# Substitutions in a minibinder against azurin

The target, the bacterial copper protein azurin: MNKVKLGLFSVLLLLGAAKTAMADDCQLTIDANDAMAFSANQMSAPASCKEVTVTLNHTGRLPANTMGHNWVLTTAGDFKDVATAGMSAGLDNHYVPQGDARVLAATKIIGGGETDSITFSTEALTAGEEYTFFCSFPGHWAIMKGSFKLM

The starting binder, 94 residues long: QDGPIEEKGIPGLIFVHRVGPYIAVVLEKTPEKAKEIVRESRRRIREAGLARYALVKSAPSPDDPNRADIAVFVSVEHWERVKAIIRDVAQRLA

Modelled complex:
Amino acid sequence: MNKVKLGLFSVLLLLGAAKTAMADDCQLTIDANDAMAFSANQMSAPASCKEVTVTLNHTGRLPANTMGHNWVLTTAGDFKDVATAGMSAGLDNHYVPQGDARVLAATKIIGGGETDSITFSTEALTAGEEYTFFCSFPGHWAIMKGSFKLM
Amino acid sequence: QDGPIEEKGIPGLIFVHRVGPYIAVVLEKTPEKAKEIVRESRRRIREAGLARYALVKSAPSPDDPNRADIAVFVSVEHWERVKAIIRDVAQRLA
Repeated sequence: MNKVKLGLFSVLLLLGAAKTAMADDCQLTIDANDAMAFSANQMSAPASCKEVTVTLNHTGRLPANTMGHNWVLTTAGDFKDVATAGMSAGLDNHYVPQGDARVLAATKIIGGGETDSITFSTEALTAGEEYTFFCSFPGHWAIMKGSFKLM
Repeated sequence: QDGPIEEKGIPGLIFVHRVGPYIAVVLEKTPEKAKEIVRESRRRIREAGLARYALVKSAPSPDDPNRADIAVFVSVEHWERVKAIIRDVAQRLA
């Protein structure tokens, strides 16, 4: 008396693409305000991040031409020369020297209520080295600065 | 008009720069002198009734731990009065 054949189907579950590294730790946020201050003076991301994204929020109310902020990354040794060159580059160039290899990452200059993000490769960065982040708006770089590290 | 402004007689002065309705000033000092100059400058600015028009802060330099920067932001309208305070304080505490 007949049947039932259970068919031999091994269902091979194809796992999707390997999980990318958890983006939360490679996604950083920092605020800047009308008191000419960043919300932090130290930032870090895991050395396993292939890319880092920094989101800058301007929590103030003043416009970009008077209290503009950006987030610019350099080595500590290059910081003052880049900041000085940035002042000459002018607001139309976001106070960043154009085509300058010393600029490792830069957001735009933003005004109050605005947000900008920059995603940069970590390939050229050395884990454990302290890089300098700063606002390159004229005069802000003297105060609005901190350290960035892959750790 | 935005851009550099030539100023003299301010010890440690790095630059003076007009940015719209404001003047940005940076001085370079040792960390201890920077703290003293900021504290005294803020006090005199407050006593002169200028606290709403001027921001004075300092921070260590990331490229030289024995140096600190003093930043001053002041409205163009009040620059001459704030300049006189900053110059006098920087000269007395030099």

The binder lays a four-stranded sheet against a largely nonpolar patch of azurin. Target loops supply Met36, Phe137, Pro138 and Gly139, while helices add Thr66, Met87, Trp141, Ala142 and Ile143. Azurin's Lys80 and Lys145 bring positive charge to the site.

Every structure and outcome here comes from computation, and none from measurement. Each design is compared with the baseline, the best design up to that point.

## 1. His17 to Trp

Binder His17, on the first strand, rests against target Pro138. What happens when it becomes the larger Trp?

Prediction: The substitution is expected to boost binding, and Trp17 joins the baseline. It keeps the Pro138 contact and also reaches target Met87, so the broader ring probably buries more nonpolar surface.

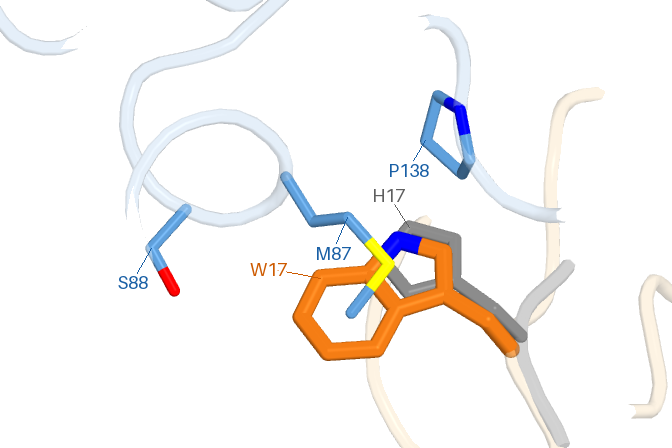
His17 to Trp, with the old side chain in gray, the new one in orange, and target Met87, Ser88 and Pro138 in blue. These views use one predicted model apiece and draw its polar contacts as dashes; only those that persist from model to model count as bonds in the text.

## 2. Val19 to Ile

On the same strand, binder Val19 meets target Phe137 and Pro138. How does Ile, one carbon larger, compare?

Prediction: Ile is modelled to diminish binding, so Val stays. It touches the same two residues, which suggests that the extra carbon adds crowding without finding a new partner.

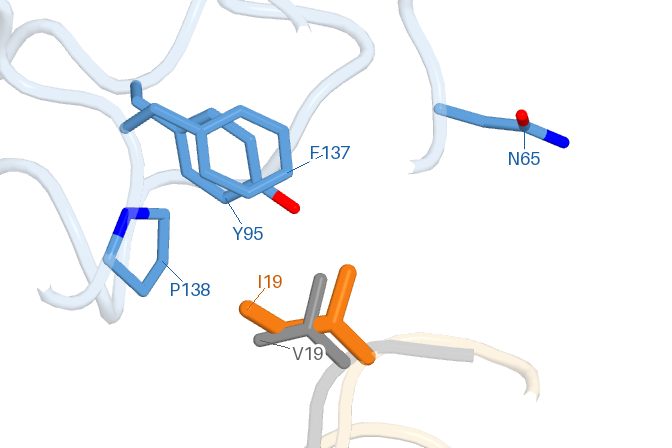
Val19 to Ile, with target Asn65, Tyr95, Phe137 and Pro138.

## 3. Phe15 to Pro and Ala71 to Asp

Binder Phe15, on the first strand, contacts target Met87, Gly139 and Trp141, while binder Ala71, on the fourth, meets target Ile143. What follows if they become Pro and Asp, respectively?

Prediction: The pair is expected to diminish binding sharply, and neither is kept. The binder can no longer be placed reliably on azurin. Pro may disrupt its strand, and Asp may bury a charge against nonpolar Ile143, but their effects cannot be separated.

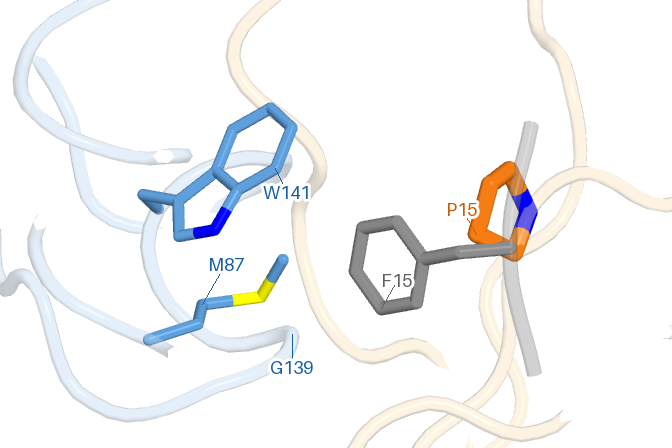
Phe15 to Pro, laid onto the earlier design's pose, with target Met87, Gly139 and Trp141.

## 4. Ala24 to Gly and Leu55 to Ile

Binder Ala24, on the second strand, grazes target Pro138 and Gly139, and binder Leu55, on the third, lies against target Met36. What do Gly24 and Ile55 do together?

Prediction: They diminish computed binding, and the baseline stands. Gly24 has no consistent target contact, while Ile55 only brushes target Asp34 and Met67. Looser packing at either position, or a more flexible strand at Gly24, could be responsible.

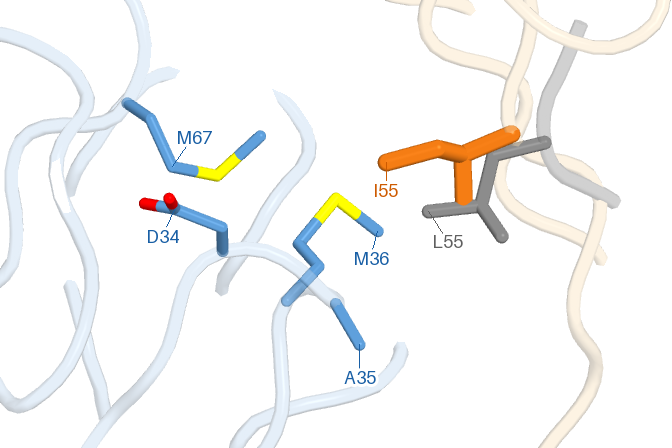
Leu55 to Ile, with target Asp34, Ala35, Met36 and Met67.

## 5. Phe15 to Tyr

The ring of binder Phe15 sits among target Met87, Gly139 and Trp141. What does adding a hydroxyl, to make Tyr, do?

Prediction: Binding is expected to diminish, so Phe remains. Tyr holds on to Met87 and Trp141 but loses Gly139, perhaps because the ring shifts to accommodate its polar tip.

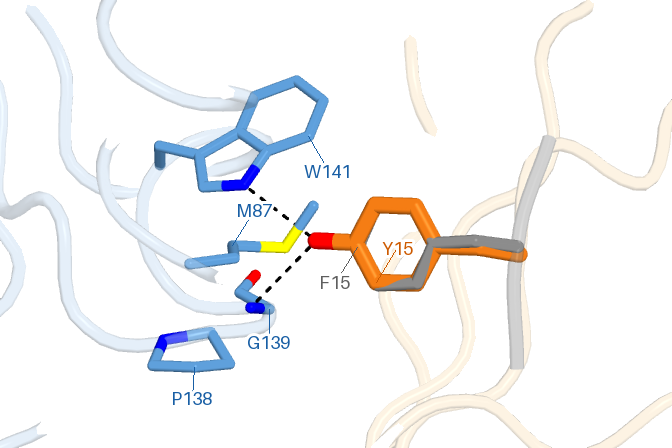
Phe15 to Tyr, with target Met87, Pro138, Gly139 and Trp141.

## 6. Val26 to His

Binder Val26, on the second strand, touches target Ala142. How does the polar ring of His fare here?

Prediction: Modelled binding is about the same, and Val is retained. His reaches target Trp141 as well as Ala142, but the cost of partly burying a polar group may offset that contact.

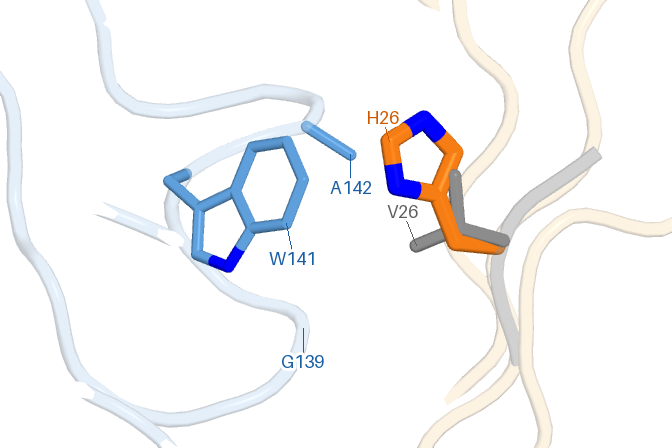
Val26 to His, with target Gly139, Trp141 and Ala142.

## 7. Pro62 to Ala

In a binder loop, Pro62 leans on target Phe79 and Lys145. What comes of exchanging its rigid ring for Ala?

Prediction: Ala62 is computed to boost binding and is carried forward. It touches the same two residues, while binder Asp69 loses its salt bridge to target Lys145. These contacts do not explain the gain; possibly the loop settles more easily without proline.

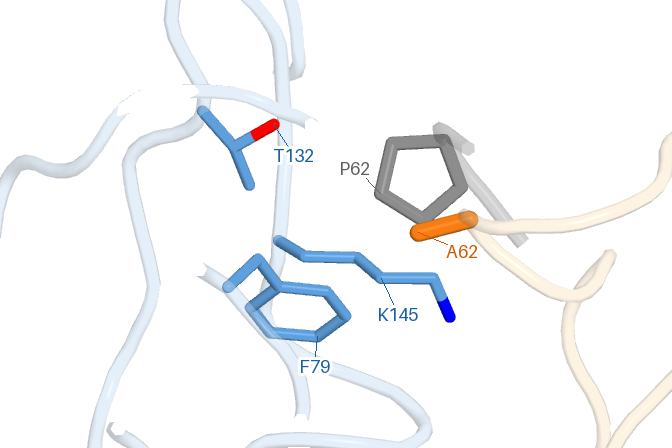
Pro62 to Ala, with target Phe79, Thr132 and Lys145.

## 8. Ser58 to Arg

Binder Ser58, on the third strand, makes only glancing contact with target Ile143. What does a long, positively charged Arg do there?

Prediction: Expected binding hardly moves, and Ser stays. Arg also just skims Ile143, suggesting that this side chain points mostly away from azurin.

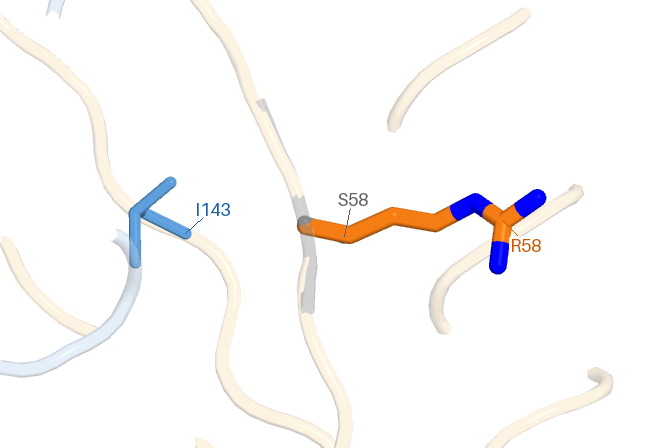
Ser58 to Arg, with target Ile143.

## 9. Val26 to Ile

Binder Val26 still rests on target Ala142. What if it grows to Ile, staying nonpolar and branched?

Prediction: Computed binding is essentially unchanged, so the baseline keeps Val. Ile meets target Gly139 in place of Ala142, apparently an even trade.

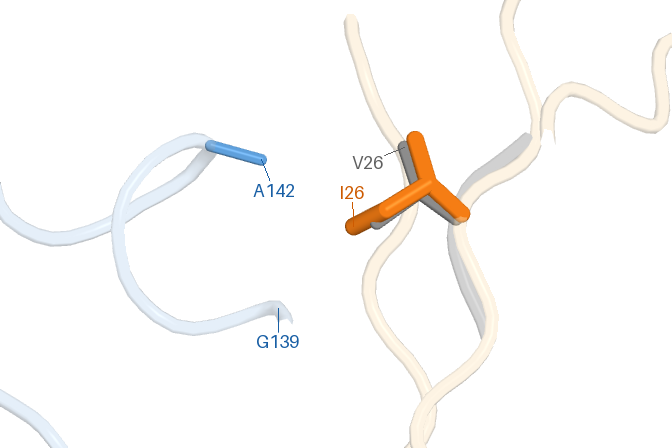
Val26 to Ile, with target Gly139 and Ala142.

## 10. Val19 to Tyr

Binder Val19 faces the rings of target Phe137 and Pro138. How does Tyr, with a ring of its own, compare?

Prediction: Tyr is expected to diminish binding greatly and is dropped. It keeps Phe137 but loses Pro138, and binder Phe73 trades target Phe137 for target Met36. As with Ile19, space seems limiting, and this much bulk may disturb neighbouring packing too.

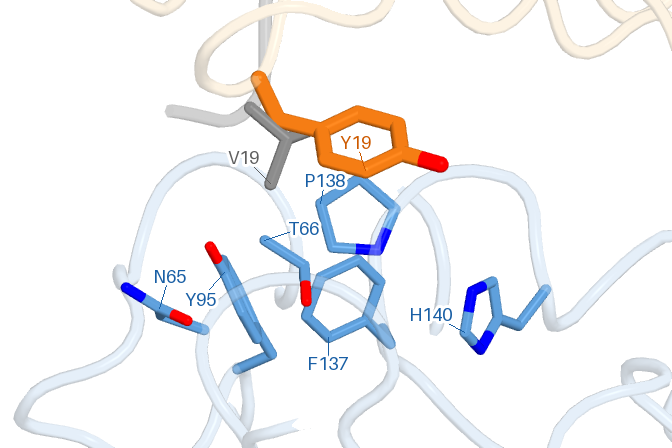
Val19 to Tyr, with target Asn65, Thr66, Tyr95, Phe137, Pro138 and His140.

## 11. Ala62 to Gln

Binder Ala62 contacts target Phe79 and Lys145. What is the effect of Gln, which is longer and polar?

Prediction: Modelled binding stays roughly level, and Ala remains. Gln keeps both contacts and adds packing and a hydrogen bond with target Thr132, while binder Ser61 gains a hydrogen bond to target Lys80. Such bonds may do little more than replace bonds to water.

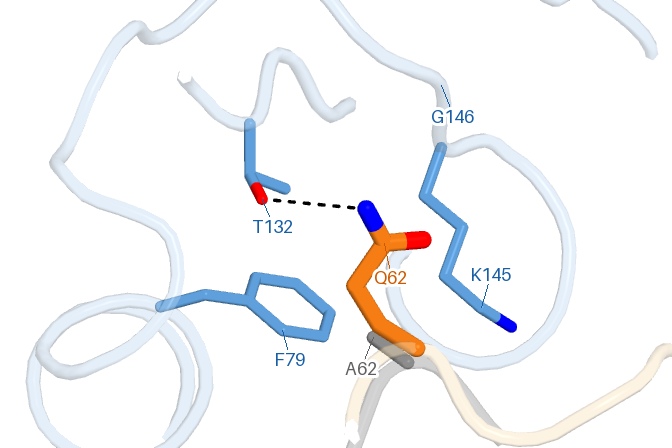
Ala62 to Gln, with target Phe79, Thr132, Lys145 and Gly146.

## 12. Ala62 to Ser

And if binder Ala62, beside target Phe79 and Lys145, gains just a hydroxyl to become Ser?

Prediction: No appreciable change in binding is expected, so Ala is kept. Ser has the same two partners. The similar results for Ala, Gln and Ser fit the idea that removing proline matters more than the choice of replacement.

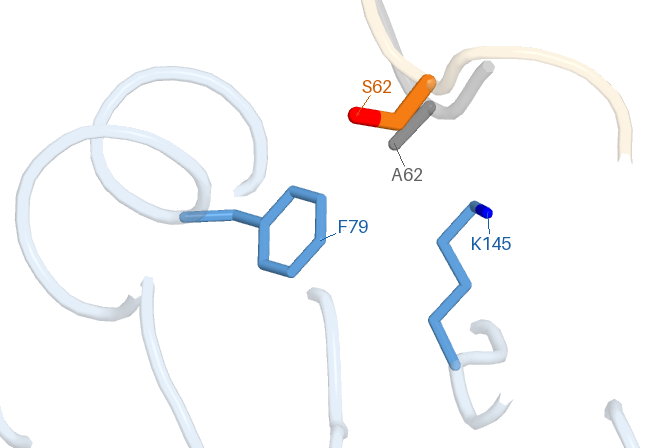
Ala62 to Ser, with target Phe79 and Lys145.

## 13. Val19 to Ala and Tyr22 to Met

Binder Val19 touches target Phe137 and Pro138, and binder Tyr22, on the second strand, lies against target Thr66. What happens with Ala19 and Met22 in their places?

Prediction: Together they are modelled to boost binding, and both enter the baseline. Each keeps its predecessor's partners, but contacts shift elsewhere. Binder Trp17 gains target Ser88, binder Pro21 gains target Asn65, and binder Leu55 moves from target Met36 to Ala35. Binder Ala62 and Asp69 lose touch with target Lys145 and Ala142, respectively.

A smaller residue at binder position 19 may let the sheet seat differently, consistent with the Ile and Tyr results. Flexible Met22 could also contribute, however, and neither substitution is tested alone.

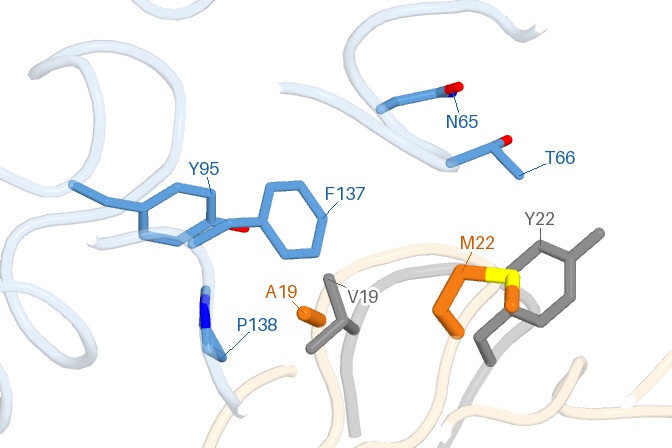
Val19 to Ala and Tyr22 to Met, with target Asn65, Thr66, Tyr95, Phe137 and Pro138.

## 14. Lys57 to Leu

Binder Lys57, on the third strand, hydrogen-bonds to the backbone of target Ala35 and Met36 and lies against Met36 and Ile143. What does an uncharged Leu do in its place?

Prediction: Computed binding is much the same, and Lys stays. Leu gives up the hydrogen bonds but still contacts Met36 and Ile143, so nonpolar packing may be this position's main contribution.

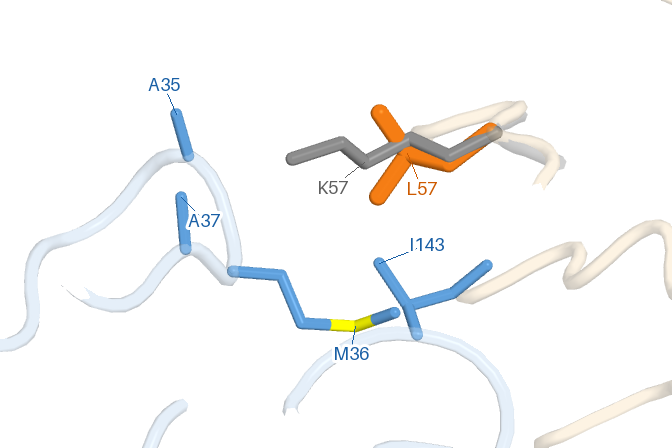
Lys57 to Leu, with target Ala35, Met36, Ala37 and Ile143.

## 15. Ser58 to His

Binder Ser58 scarcely reaches target Ile143. Does a His ring alter the picture?

Prediction: His leaves expected binding about where it is and is not adopted. Like Ser and Arg, it only grazes Ile143, probably too lightly to matter.

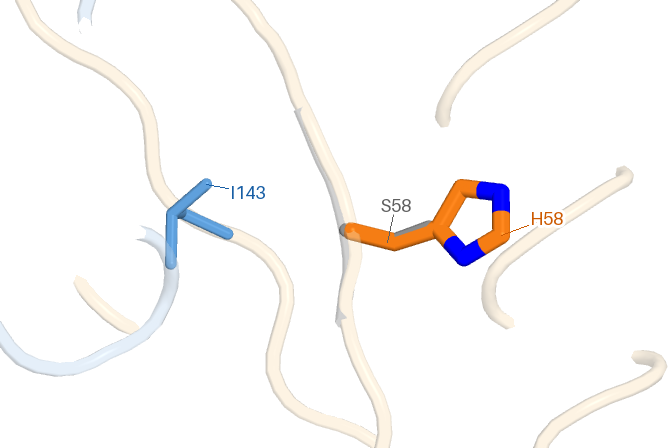
Ser58 to His, with target Ile143.

## What azurin wants from a binder

The best design overall: QDGPIEEKGIPGLIFVWRAGPMIAVVLEKTPEKAKEIVRESRRRIREAGLARYALVKSAPSADDPNRADIAVFVSVEHWERVKAIIRDVAQRLA

This is design 13, which carries His17 to Trp, Val19 to Ala, Tyr22 to Met and Pro62 to Ala. Together these are predicted to boost binding greatly over the start, and the interface is modelled with confidence.

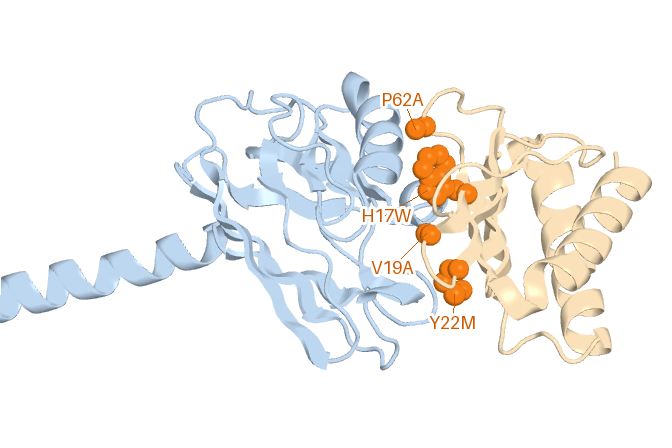
The whole final complex, with azurin in pale blue, the binder in pale orange, and side chains that differ from the start as orange spheres.

The predictions favor a nonpolar sheet face with side chains sized to their sites. On the binder's first strand, that means Phe15 against target Met87 and Trp141, a broad Trp17 spanning target Met87, Ser88 and Pro138, and a small residue at position 19 beside target Phe137 and Pro138. Ala19 is favored in combination with Met22, which meets target Thr66.

Binder Ala24, Leu55, Lys57, Ala59, Ala71 and Phe73 extend the packing across target Ala35, Met36, Phe137, Pro138 and Ile143, though only Lys57 is varied alone. Binder Pro60 makes a backbone hydrogen bond to target Lys145, and binder Asp63 a salt bridge to target Lys80, both untested. Binder position 62 does better with Ala than Pro and accepts Ser or Gln, while positions 26, 57 and 58 tolerate the substitutions tried.

The predictions argue against Ile or Tyr at binder position 19, Tyr at position 15, and the pairings of Pro15 with Asp71 and Gly24 with Ile55. Overall, they favor a close nonpolar fit over additional hydrogen bonds.